Scientist: The target is 5-formyltetrahydrofolate cyclo-ligase from Rickettsia: MGMTVIMNKQELRIYFKDLLIKTQEKITSGLVRHSLISKISHLLKKLEIQTVGLYYPLKYEINLLEITNLHPEIKFFLPKIIKNEIQYCPYHYKDSLALGNFKTFEPINNDLFIPELVIIPGLAFSSDGYRLGYGKGHFDQYLNNNPNILTAGVCLKEQLINNFPVESHDIKLKFVISV

The starting design is a 72-residue minibinder: QSVEYEIKLDQEEALELVEKIQELFEEEGSKGGSKVKFKFKPNDNRIIVTLNGKLSPEVEEKLKEIFEEAEQ

Predicted complex (target, then binder):
């Protein structure tokens, strides 16, 4: 008899971090990146979005930054951590980024903006829109403070799960796009 | 004086380079003015390393080794 173990959020984070290490080649694949960008571009056009918050990709996140060259009519923004909170600052295709406090690169421009739609990474997503993050809560805090922002989670299909623990403060994303 | 190095590296390689250079400067301690800054152009896969101030010959030699290794 097989026993199904229900994982808590911390156990799921460990599981999906291991999964992402094993899928590194897929995460860095040009085919996967371009497929995801194509789906995102379709959504942006359909919704007539003019301002988009991207993310700066961590080691195991799909790098979407070339999308900034594909849509010159759209203003793109990258997050910066200011006083332990996410703020979005303008980013253009050829911009340099500066080293930030968490060994990540950040936009140099300090103009703050609230985008119409934000693209959000995570360790895992449910098909109904819940996101499992790294446990710091920065995106959840930002979205709670800015409830009118449209949200799109992005991931590999391997990062979709049907069930995981959802708490009352968890934010349900409007869209989840997988490849 | 300010010296600037530009190296073609993807994001992961650039972060590895940053770590090696930061460890070098941490090990050698502050020498009253030597500073390093990093900028990255993610769509060009290029990291820009800016050095301000005098470097000791030992630090300069180790830094050259780090850059040569990264450019292989």

Where do they meet?

Colleague: The binder's first helix lies against target Y56, P57, K59, L99 and F105. Its second strand pairs with the target strand carrying L97 and L99, and the following loop reaches target L65, Y91, Y93 and K94. All structures and binding effects here are computed, not measured.

Scientist: The first step is F40->L. Binder F40 packs against target F105 and shares backbone hydrogen bonding with L97. What happens?

Colleague: Predicted binding is about the same, so the working design keeps F40. Leucine retains both interactions and touches target Y56, suggesting that an aromatic ring is optional.

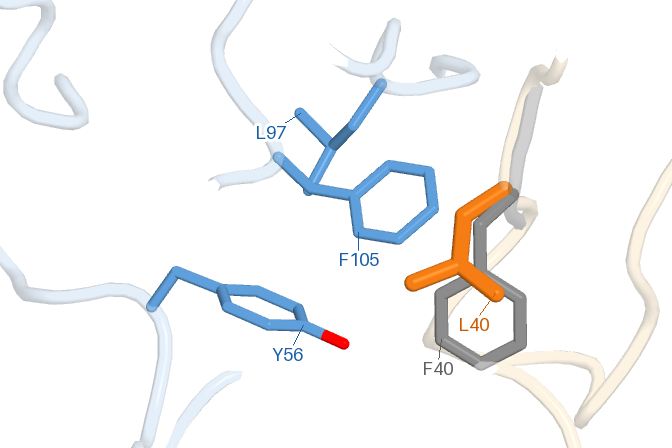
F40->L near target Y56, L97 and F105, with the old side chain gray, the new one orange and target residues blue. Throughout, dashed lines are the polar contacts of just the one model drawn; some don't hold up in repeat predictions, and the text doesn't count them.

Scientist: Binder E12 forms a salt bridge with target K59. What about E12->D?

Colleague: The model sees little difference, and E12 stays. The shorter aspartate hardly reaches K59, so that bridge probably contributes little.

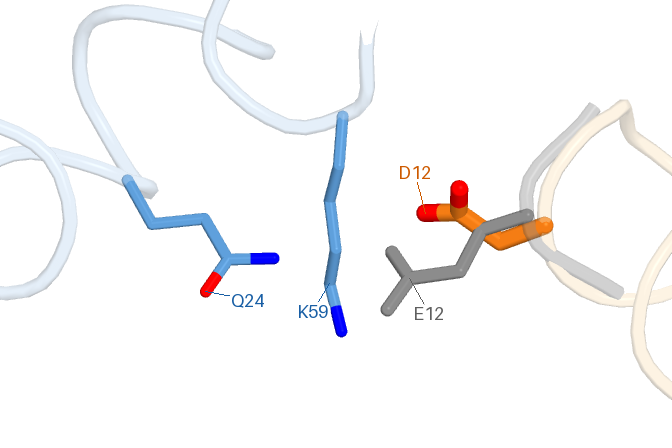
E12->D with target Q24 and K59.

Scientist: And F40->K, replacing the ring against target F105?

Colleague: That is less likely to bind, by the model, which finds no reliable placement. Since leucine is tolerated, the likely problem is a charge among hydrophobic neighbors.

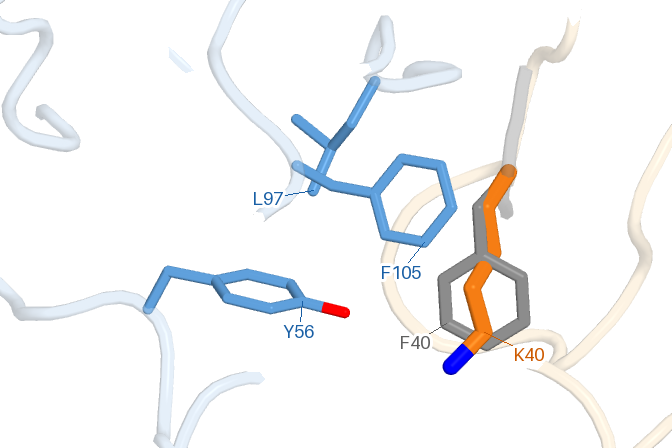
F40->K laid onto the earlier design's pose, with target Y56, L97 and F105.

Scientist: Next door, binder K41 rests against target S96. How does K41->P fare?

Colleague: Predicted binding is weaker, with an uncertain pose. Proline lacks an amide hydrogen and restricts the backbone, which may distort the pairing strand.

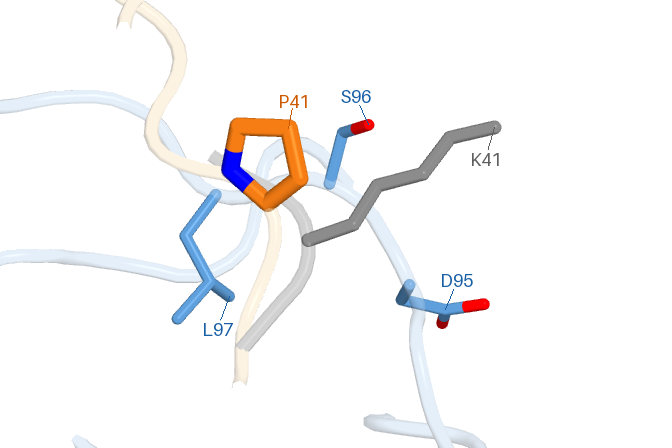
K41->P with target D95, S96 and L97.

Scientist: Binder F38 meets target L99 through both packing and backbone hydrogen bonding. What does F38->M do?

Colleague: It weakens predicted binding and leaves no dependable pose. Flexible methionine may fill this space less well than a flat ring. The working design is still the starting one.

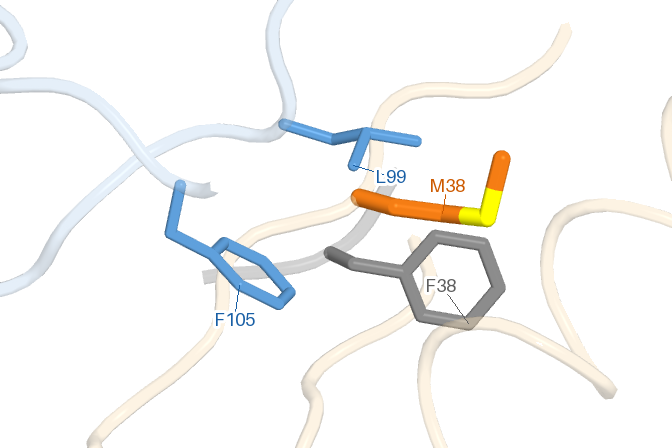
F38->M with target L99 and F105.

Scientist: In the helix, binder Q11 packs on target Y56 and hydrogen-bonds to it and to the P57 backbone. And with Q11->M?

Colleague: Predicted binding holds level, so Q11 remains. Methionine lies against Y56 and P57, perhaps trading hydrogen bonds for comparable packing. Elsewhere, binder F38 loses its packing on target L99, and binder N43 switches its backbone partner from target Y93 to K94.

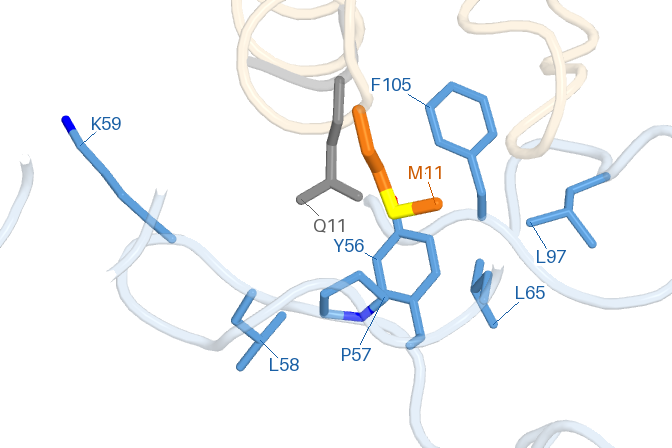
Q11->M with nearby target residues including Y56 and P57.

Scientist: That loop residue, N43, touches target L65 and Y93 and hydrogen-bonds to Y91 and the Y93 backbone. What follows from N43->H?

Colleague: No real change in predicted binding, and it is not adopted. Histidine keeps the packing and the Y91 bond and reaches target K94. That may offset losing the Y93 bond and binder K41's contact with target S96.

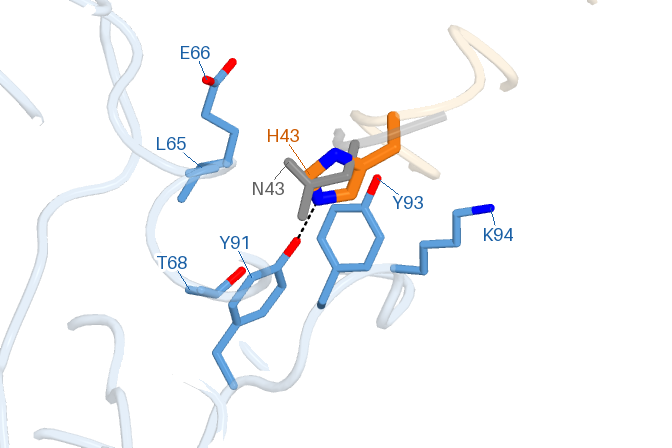
N43->H with target residues including L65, Y91, Y93 and K94.

Scientist: Binder L15 packs against target F105. What comes of L15->N?

Colleague: Predicted binding is stronger, and this becomes the working design. Asparagine hydrogen-bonds to target Y56 and the P57 backbone, while binder V18 and F38 take up packing on F105. Satisfying those polar groups apparently outweighs the losses: binder Q11's bond to Y56, E12's bridge to K59 and K39's contact with S96.

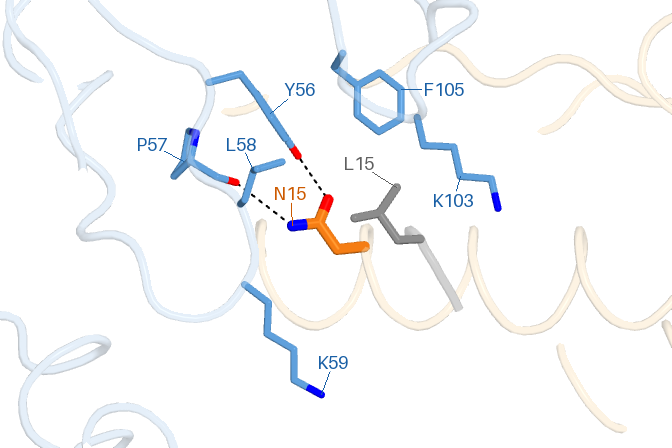
L15->N with target residues including Y56, P57 and F105.

Scientist: Binder N43 now bonds to target Y91 and the backbones of L65 and Y93. What about N43->Y?

Colleague: It is about as likely to bind, by the model, so N43 stays. Tyrosine drops those bonds and packs on target Y93 and K94, while binder Q11 gains a bond to target N63. Packing seems able to substitute here.

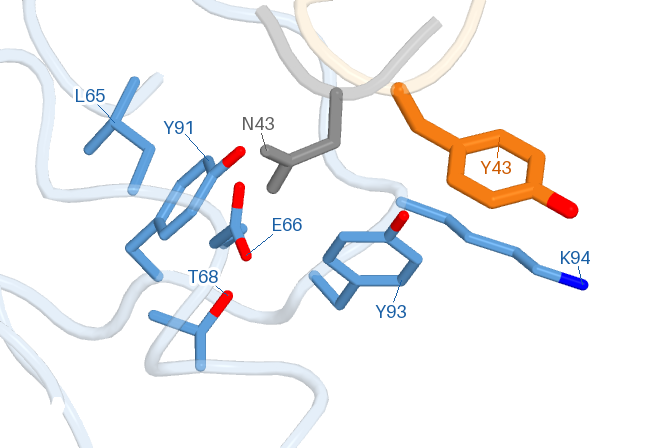
N43->Y with target residues including Y91, Y93 and K94.

Scientist: Binder P42 sits against target L65 and L97. How does P42->W turn out?

Colleague: Predicted binding is far weaker, with no trustworthy pose. Tryptophan is probably too bulky, and the loop also loses proline's rigidity.

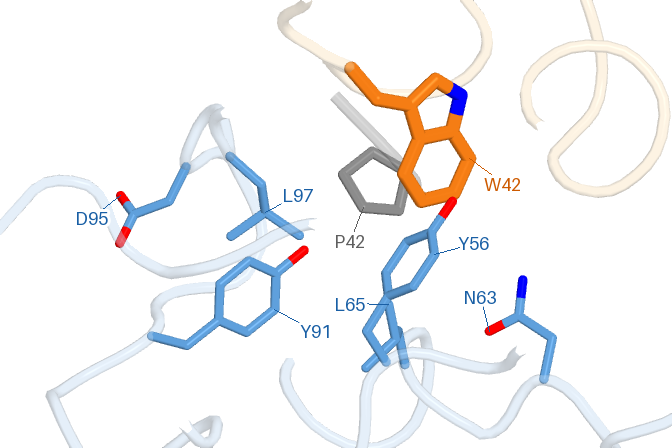
P42->W laid onto the earlier design's pose, with target residues including L65, Y91 and L97.

Scientist: Next is N15->I, at the binder residue bonding to target Y56 and P57.

Colleague: That is much less likely to bind, by the model, and its placement is unresolved. Isoleucine cannot make those side-chain bonds. Neither could the original leucine, though, so branching close to the helix backbone may add a problem of fit.

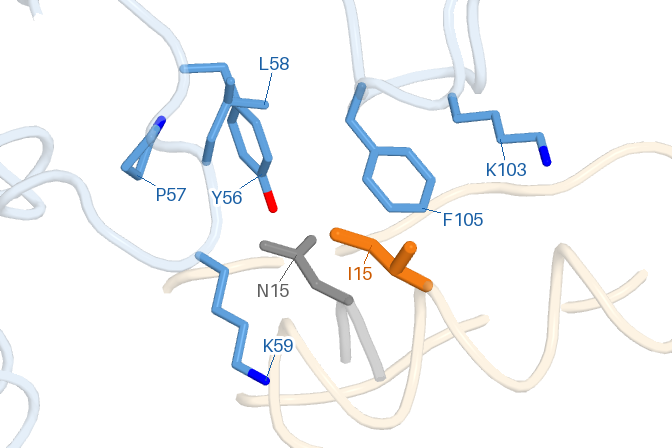
N15->I with target residues including Y56, P57 and F105.

Scientist: What about K41->G, where the lysine still touches target S96?

Colleague: Predicted binding becomes much weaker, without a convincing pose. Glycine removes that contact and loosens the backbone. Together with proline, it suggests this position needs a residue comfortable in a strand.

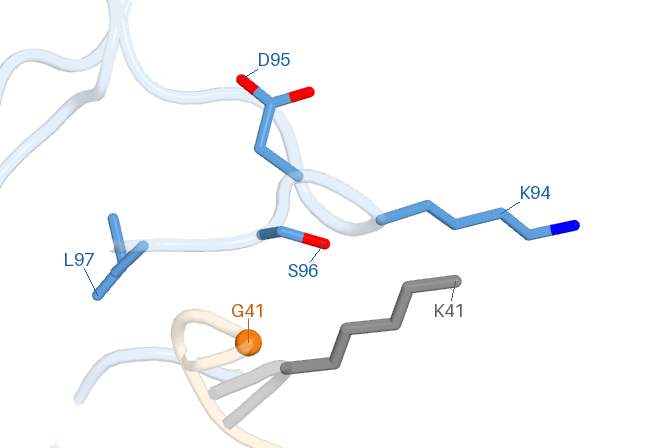
K41->G laid onto the earlier design's pose, with target K94, D95, S96 and L97.

Scientist: Binder V18 packs against target L99 and F105. And V18->L?

Colleague: The model makes it far less likely to bind and cannot settle on a pose. Leucine's extra length may crowd a snug space. The working design still carries only L15->N.

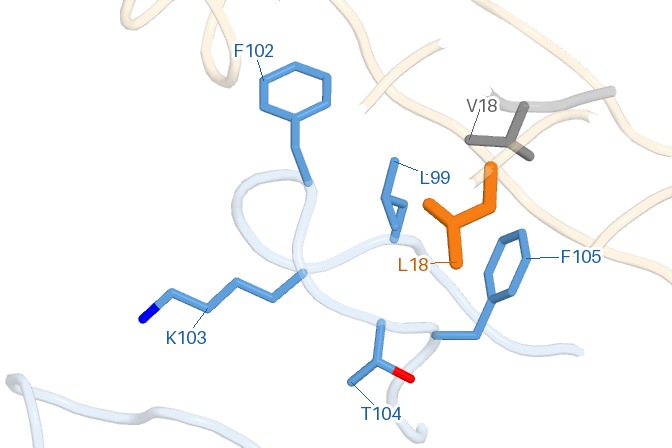
V18->L with target residues including L99 and F105.

Scientist: One helical turn along, binder Q22 only grazes target L99 and K103. What does Q22->L give?

Colleague: Stronger predicted binding, so it joins the working design. Leucine packs against K103, plausibly along the lysine's hydrocarbon stem, and binder E12 gains contact with target T28.

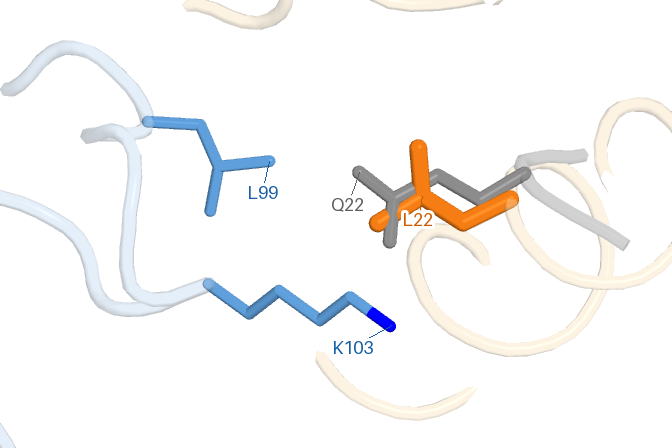
Q22->L with target L99 and K103.

Scientist: Binder Q11 now packs on target Y56 and P57 and bonds to the P57 backbone. How about Q11->L?

Colleague: This is more likely to bind, by the model, and is carried forward. Leucine keeps the packing without the bond, which binder N15 may have made redundant. Methionine was neutral in an earlier design lacking N15, so either leucine's shape or its surroundings could explain the gain.

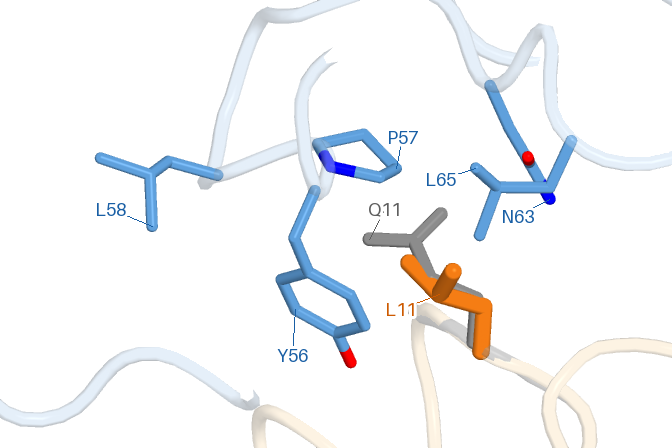
Q11->L with target Y56, P57, L58, N63 and L65.

Scientist: Binder K8, in the first strand, has no persistent target contact. What happens with K8->Q?

Colleague: Predicted binding is essentially unchanged, and K8 stays. Glutamine makes no lasting contact either, consistent with a position outside the interface.

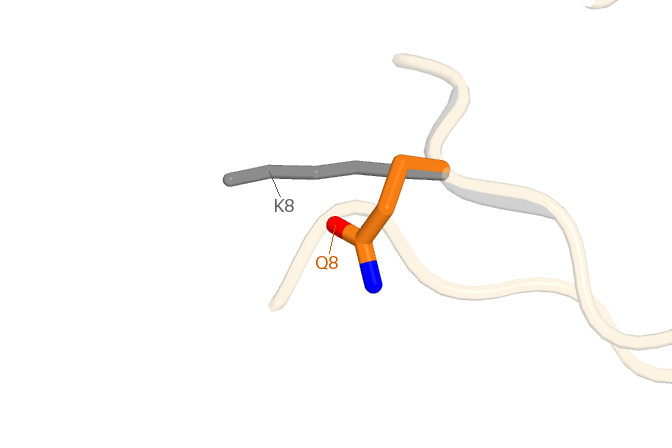
K8->Q, with no target residue close enough to be drawn.

Scientist: Which design is best overall?

Colleague: The one carrying Q11->L/L15->N/Q22->L, with a confidently modelled interface and far stronger predicted binding than the start: QSVEYEIKLDLEEANELVEKILELFEEEGSKGGSKVKFKFKPNDNRIIVTLNGKLSPEVEEKLKEIFEEAEQ

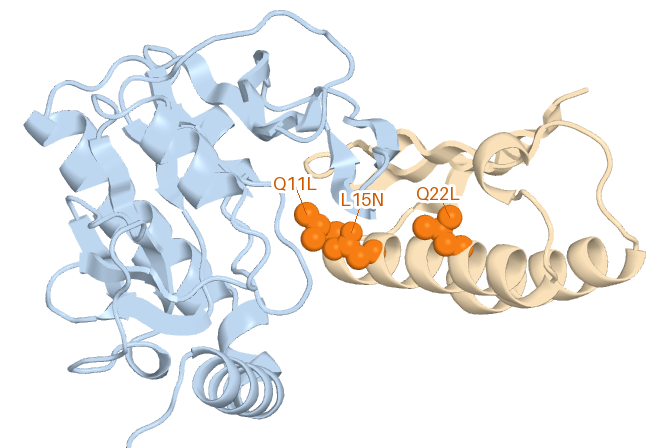
The final complex, with the target pale blue, the binder pale orange and side chains that differ from the start as orange spheres.

Scientist: So what does this target want from a binder?

Colleague: The predictions favor a helix with asparagine at 15, bonding to target Y56 and the P57 backbone, flanked by hydrophobic packing: leucine at 11 against those same residues, compact valine at 18 against L99 and F105, and leucine at 22 against K103. They also favor an intact strand pairing with target L97 and L99, with phenylalanine at 38, phenylalanine or leucine at 40, lysine at 41 and then proline at 42. Binder positions 8, 12 and 43 appear more forgiving, while D44's salt bridge to target K94 is untested. The predictions argue against isoleucine at 15, extra bulk at 18 or 42, methionine at 38, lysine's charge at 40, and proline or glycine at 41.